# Nanobody variants against a ribonuclease P protein

The target was the protein component of *Marinobacter nauticus* ribonuclease P, the enzyme that trims the 5′ leader from precursor tRNA.

Target sequence: MKALTFPKSHRLLKPSDYSRVFNDVTLKVPHRNFLILASANSLGHARVGLIFSKKNLRLAVQRNRIKRQVRETFRLQPDLPGLDIIVLGRQGLDRLDNDTVRSSLNDLWHRVKKKYRQSTPDQSVGNPRGTE

Starting nanobody sequence: QVQLVESGGGLVQAGGSLRLSCAASGSIFEILEMGWYRQAPGKQRELVAAIPGNGITRYGDFVKGRFTISRGNAKNTVYLQMNSLSVEDTAVYYCAAKILDRNDRIDTYWGQGTQVTVSS

Predicted starting complex, target first:
Amino acid sequence: MKALTFPKSHRLLKPSDYSRVFNDVTLKVPHRNFLILASANSLGHARVGLIFSKKNLRLAVQRNRIKRQVRETFRLQPDLPGLDIIVLGRQGLDRLDNDTVRSSLNDLWHRVKKKYRQSTPDQSVGNPRGTE
Amino acid sequence: QVQLVESGGGLVQAGGSLRLSCAASGSIFEILEMGWYRQAPGKQRELVAAIPGNGITRYGDFVKGRFTISRGNAKNTVYLQMNSLSVEDTAVYYCAAKILDRNDRIDTYWGQGTQVTVSS
């Protein structure tokens, strides 16, 4: 099996990485049990950070279960854009089984890609959106 | 609405310690980050410490390990333990919180500030 790893280069590791996203959210994807907040980066690839508070996921085993599902679904995504992404958990998330969590996250990753394309619709030669 | 109430400021001798606290109250869906900033006369407001919801803290460069931010047992409370204080730490210290509302909108709230004065 080729290494489907989650390297440090694809993680938000520093506290300043999280604060940068919070201060410059350019993309949001809401969901009943999750929230995606994202900010454009210049790395050419996505990075992900996780916020699953004890308020929303009381048991550590549940927080670790959900974190694992986020990491697994993230690293399997083809062509995620250059975004720093924070995945936040909401209440009720601990009641979802792994199949429901995984399907919800895959839908969220799809919606991230779709919403990003809508914010940068023209990727043809000589006409980038960011020339203003 | 949301209120941030600071306490624990005051006068302390150089080398001494203070513990600041800040409690957030009101219509809060989620606190994304909570922390402390300071402003000395004639200077710009600068980060002292912040703690986001995942618990990974960050500090301003001047802190150099002297200060520690932590969460209280109440989830909407943070503390700043300030050790080895020097005259350069004299400033008004402000609590700040970045709060997510029920419409997934993010706003920053500030406390009124608490004076910290370090005497030589």

The site on the target combined a helix bearing Pro15, Tyr18, Ser19 and Phe22 with hydrophobic strand residues, including Leu35, Leu37 and Ile51. Lys28, Lys55 and Arg90 added positive charge. Numbering was sequential along each chain and followed no antibody scheme.

All structures and binding effects were predicted by computation, and none was measured experimentally. Each candidate carried one mutation and was compared with its parent, the best design up to that point.

## CDR1 and its contacts with target Phe22 and Lys55

The first candidate changed binder Glu33 to Gln. The glutamate hydrogen-bonded to target Ser19 and lay against Phe22. The candidate ranked lower, and its position on the target could not be modelled reliably. Since the two side chains are similar in size, the carboxylate probably mattered.

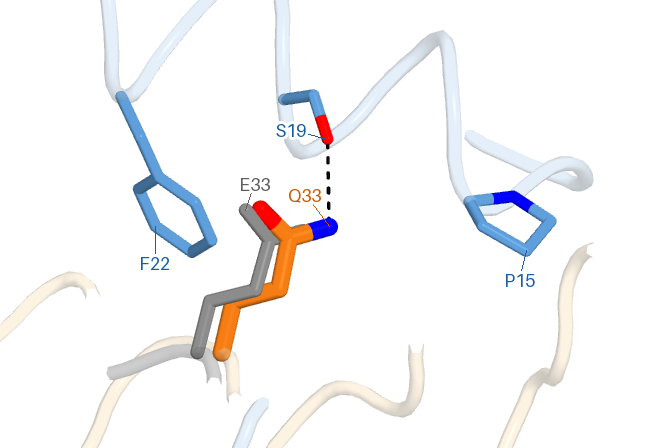
Glu33 to Gln, with the old side chain in gray, the new one in orange, and target Pro15, Ser19 and Phe22 in blue. Dashes in these pictures mark polar contacts in a single prediction; the text counts only contacts that most of the models share.

Binder Phe29, whose backbone hydrogen-bonded to target Lys55, was mutated to Trp. The mutation was predicted to be tolerated, without a gain, and the parent was kept. The bond persisted, although binder Asn54 no longer packed against target Tyr18. A main-chain contact plausibly depended little on which aromatic ring was attached.

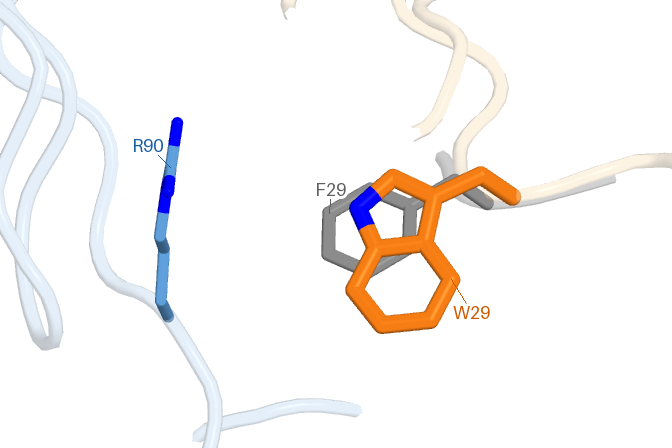
Phe29 to Trp, shown with target Arg90.

Leu32 to Met altered a binder residue that rested against target Phe22. Computed binding went down. No dependable arrangement of the complex emerged, so the cause was uncertain, but flexible methionine may have fitted the ring less well than branched leucine.

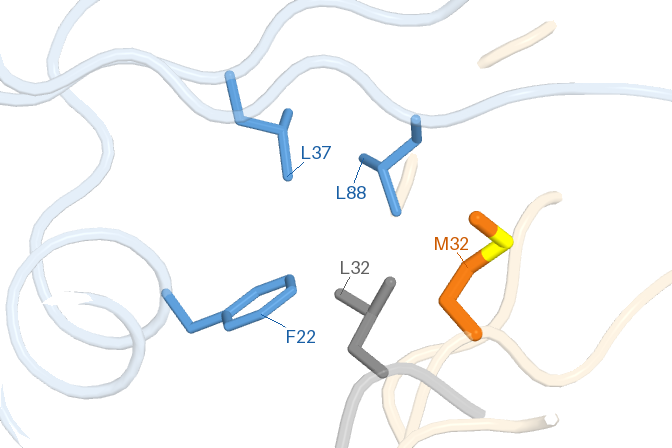
Leu32 to Met, shown with target Phe22, Leu37 and Leu88.

The same contact with target Phe22 was then varied by mutating binder Leu32 to Phe. This was predicted to be damaging, and the nanobody's placement was again doubtful. With both replacements hydrophobic, the results suggested that leucine's shape counted as well as its nonpolar character.

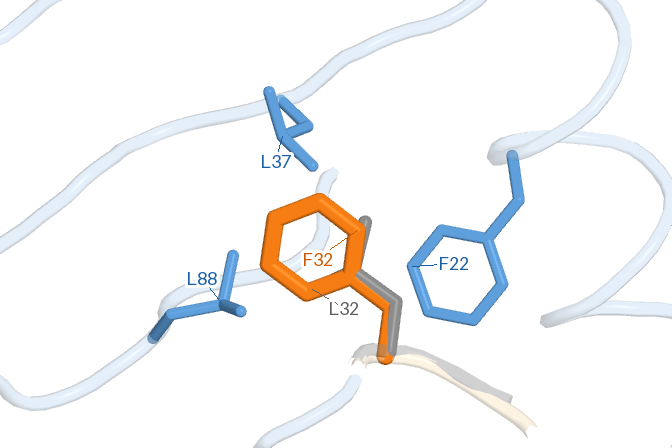
Leu32 to Phe, with the variant laid onto the parent's pose beside target Phe22, Leu37 and Leu88.

## CDR3 and CDR2 along the target strands

In CDR3, Arg105 to Glu reversed the charge of a residue that only grazed target Lys28. The candidate ranked lower and yielded no trustworthy pose. An acid near a lysine might have seemed attractive, and the parent's faint contact did not explain the loss.

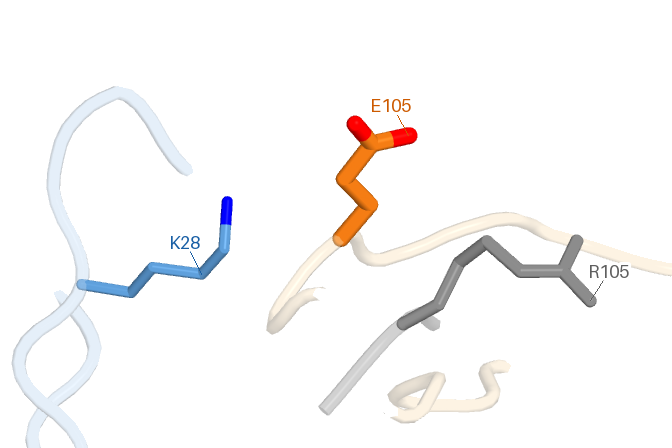
Arg105 to Glu, shown with target Lys28.

Gly53 to Ala added a methyl group in CDR2, where the glycine made marginal contact with target Ile51. The candidate ranked higher and became the parent. Ala53 now packed against Ile51, as did binder Glu30, and binder Pro52 settled onto target Pro15. The added packing apparently outweighed the loss of two polar links, the salt bridge from Glu30 to target Lys55 and the hydrogen bond from binder Arg58 to target Ser19.

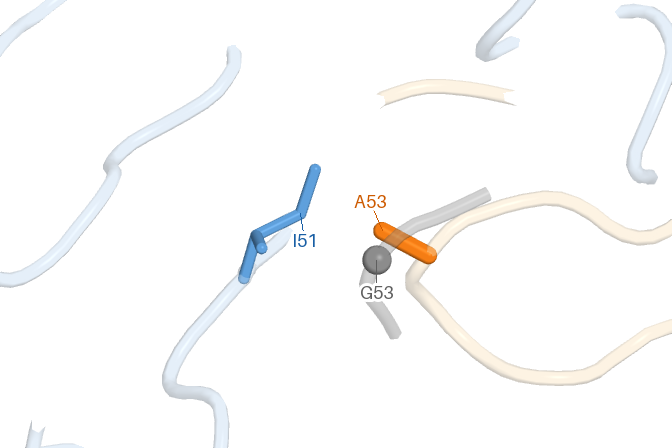
Gly53 to Ala, shown with target Ile51.

Asp104 in CDR3 formed a salt bridge with target Arg90, lay against Leu35 and hydrogen-bonded through its backbone to Lys28. When it was mutated to Phe, computed binding went down. The nanobody adopted a different pose, with the ring against target Leu88, Gly89 and Arg90. This packing seemed unable to replace the charge pairing and other contacts of the aspartate.

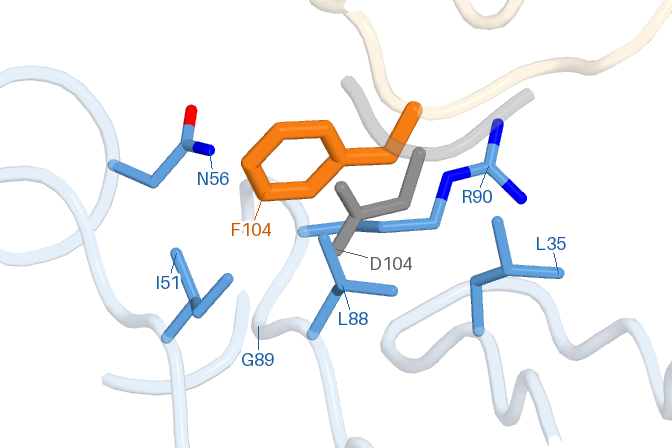
Asp104 to Phe, with the parent laid onto the new pose beside target Leu35, Ile51, Asn56, Leu88, Gly89 and Arg90.

## CDR2 at the target helix

Ile56 to Gly removed a binder side chain that just brushed target Pro15. The mutation was predicted to be advantageous and was carried forward alongside Ala53. Gly56 also had little contact with Pro15, but binder Arg58 packed against target Ser16 and recovered its hydrogen bond to Ser19. Binder Glu30 regained its salt bridge with target Lys55, while losing its packing on Ile51 and a hydrogen bond to Ser53. Binder Phe29 ceased to pack against target Arg90. The benefit was probably indirect, perhaps because removing a β-branched residue let the loop relax.

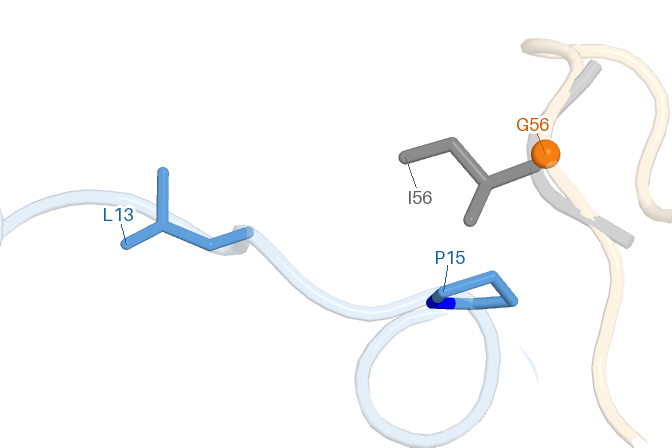
Ile56 to Gly, shown with target Leu13 and Pro15.

Binder Pro52, which sat against target Pro15, was next mutated to Ile. This candidate ranked far higher and replaced the parent. Ile52 kept the Pro15 contact and also reached target Tyr18 and Phe22. Its branched hydrocarbon chain likely covered a nonpolar face, spanning successive turns of the helix, that the compact proline ring had only partly reached.

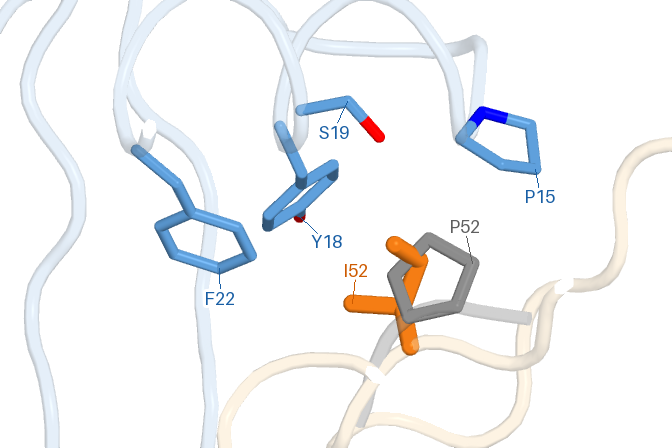
Pro52 to Ile, shown with target Pro15, Tyr18, Ser19 and Phe22.

## CDR3 near target Val25 and Lys28

Ile106 to Tyr enlarged a binder residue in light contact with target Phe22, Val25 and Leu37. The prediction was that this was damaging. Tyr106 packed against Phe22 and Val25 and hydrogen-bonded to the Phe22 backbone, and binder Phe29 gained packing against target Arg90. However, binder Asp104 lost its packing on target Leu35, so the bulky ring may have made its contacts at the expense of the loop's fit.

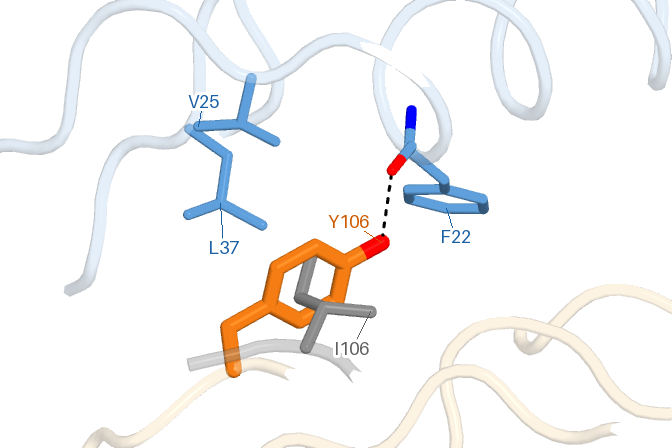
Ile106 to Tyr, shown with target Phe22, Val25 and Leu37.

Binder Arg105, still at the fringe of target Lys28, was mutated to Lys. Computed binding was essentially unchanged, and the parent stayed. Lysine made the same glancing contact. Taken with the earlier glutamate result, this suggested that charge mattered more here than the exact side chain.

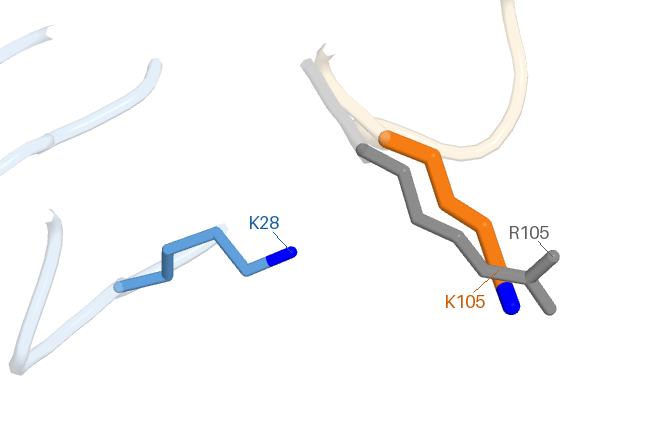
Arg105 to Lys, shown with target Lys28.

## CDR2 around target Tyr18

Gly56 to Arg placed a long, charged side chain at a binder position that scarcely met target Pro15. The candidate ranked level with the parent and was not adopted. Arg56 hydrogen-bonded to the backbone of target Leu12 and Leu13 and packed against Pro15 and Tyr18. Binder Asn54 traded its hydrogen bond to Tyr18 for one to the target Leu50 backbone, and binder Ala53 lost its packing on target Ile51. Gains and losses seemingly cancelled, and size alone was unlikely to have been isoleucine's drawback here.

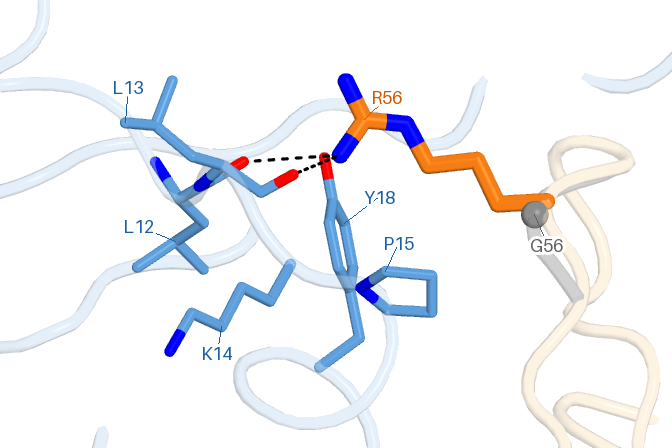
Gly56 to Arg, shown with target Leu12, Leu13, Lys14, Pro15 and Tyr18.

Binder Ile52, which spanned target Pro15, Tyr18 and Phe22, was mutated to Tyr. Computed binding fell. Tyr52 retained only the Pro15 contact, and the binder also lost the Glu30 salt bridge to target Lys55, the Glu33 packing on target Phe22 and the Asn54 hydrogen bond to target Tyr18. New packing of binder Phe29 against target Leu35, Asn56 and Gly89 did not compensate. The long, flat side chain probably fitted the helix poorly and displaced its neighbors.

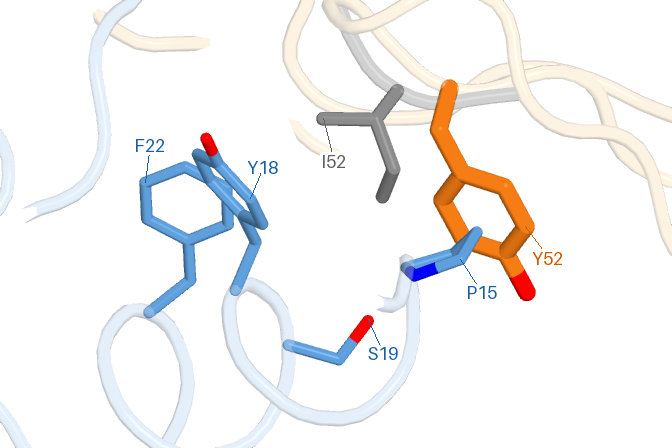
Ile52 to Tyr, shown with target Pro15, Tyr18, Ser19 and Phe22.

Asn54 to Asp put a charge on a binder residue that hydrogen-bonded to target Tyr18 and lay against both Tyr18 and Ile51. The mutation was predicted to be tolerated but no better, so asparagine remained. Asp54 only skimmed target Tyr18, Leu50 and Ile51. Either the original contacts contributed little, or attraction to the basic target offset their loss.

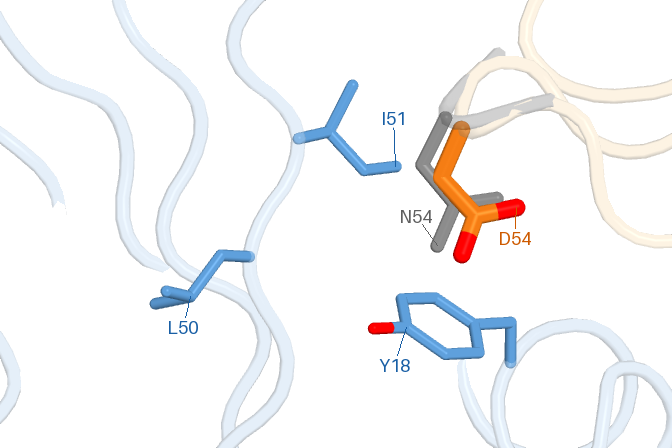
Asn54 to Asp, shown with target Tyr18, Leu50 and Ile51.

## CDR3 at target Leu35

Leu100 to Val shortened a binder side chain that packed against target Leu35. The ranking hardly moved, and the parent was retained. Val100 only just reached Leu35, while binder Phe29 gained packing against target Leu35, Leu88 and Gly89, possibly making up the difference.

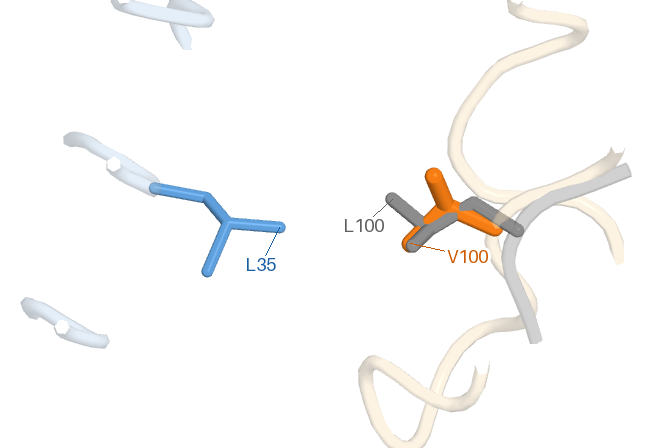
Leu100 to Val, shown with target Leu35.

## The interface as a whole

The best design combined Pro52 to Ile, Gly53 to Ala and Ile56 to Gly, all in CDR2. It ranked far higher than the starting nanobody, and its interface was predicted with confidence.

Final sequence: QVQLVESGGGLVQAGGSLRLSCAASGSIFEILEMGWYRQAPGKQRELVAAIIANGGTRYGDFVKGRFTISRGNAKNTVYLQMNSLSVEDTAVYYCAAKILDRNDRIDTYWGQGTQVTVSS

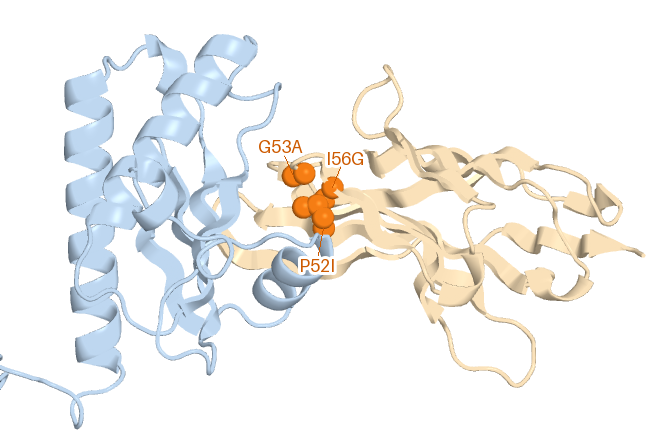
The final complex, with the target in pale blue, the binder in pale orange and the side chains that differ from the start as orange spheres.

The predictions favored medium-sized, branched hydrophobic side chains against the target helix: binder Ile52 across target Pro15, Tyr18 and Phe22, and binder Leu32 on Phe22. They also favored alanine over glycine at binder position 53, facing target Ile51. At binder position 56, glycine was preferred to isoleucine, and arginine did about as well as glycine.

Around this core, the preferred design kept acidic residues, with binder Glu33 at target Ser19 and binder Asp104 at target Arg90. Binder Glu30, Arg58 and Lys98 supplied further polar contacts, to target Lys55, Ser19 and Asn23 respectively, but were not varied. Conservative mutations were tolerated at binder positions 29, 54, 100 and 105. The predictions argued against the aromatic replacements tried at 32, 52, 104 and 106, and against methionine at 32, glutamine at 33 and charge reversal at 105.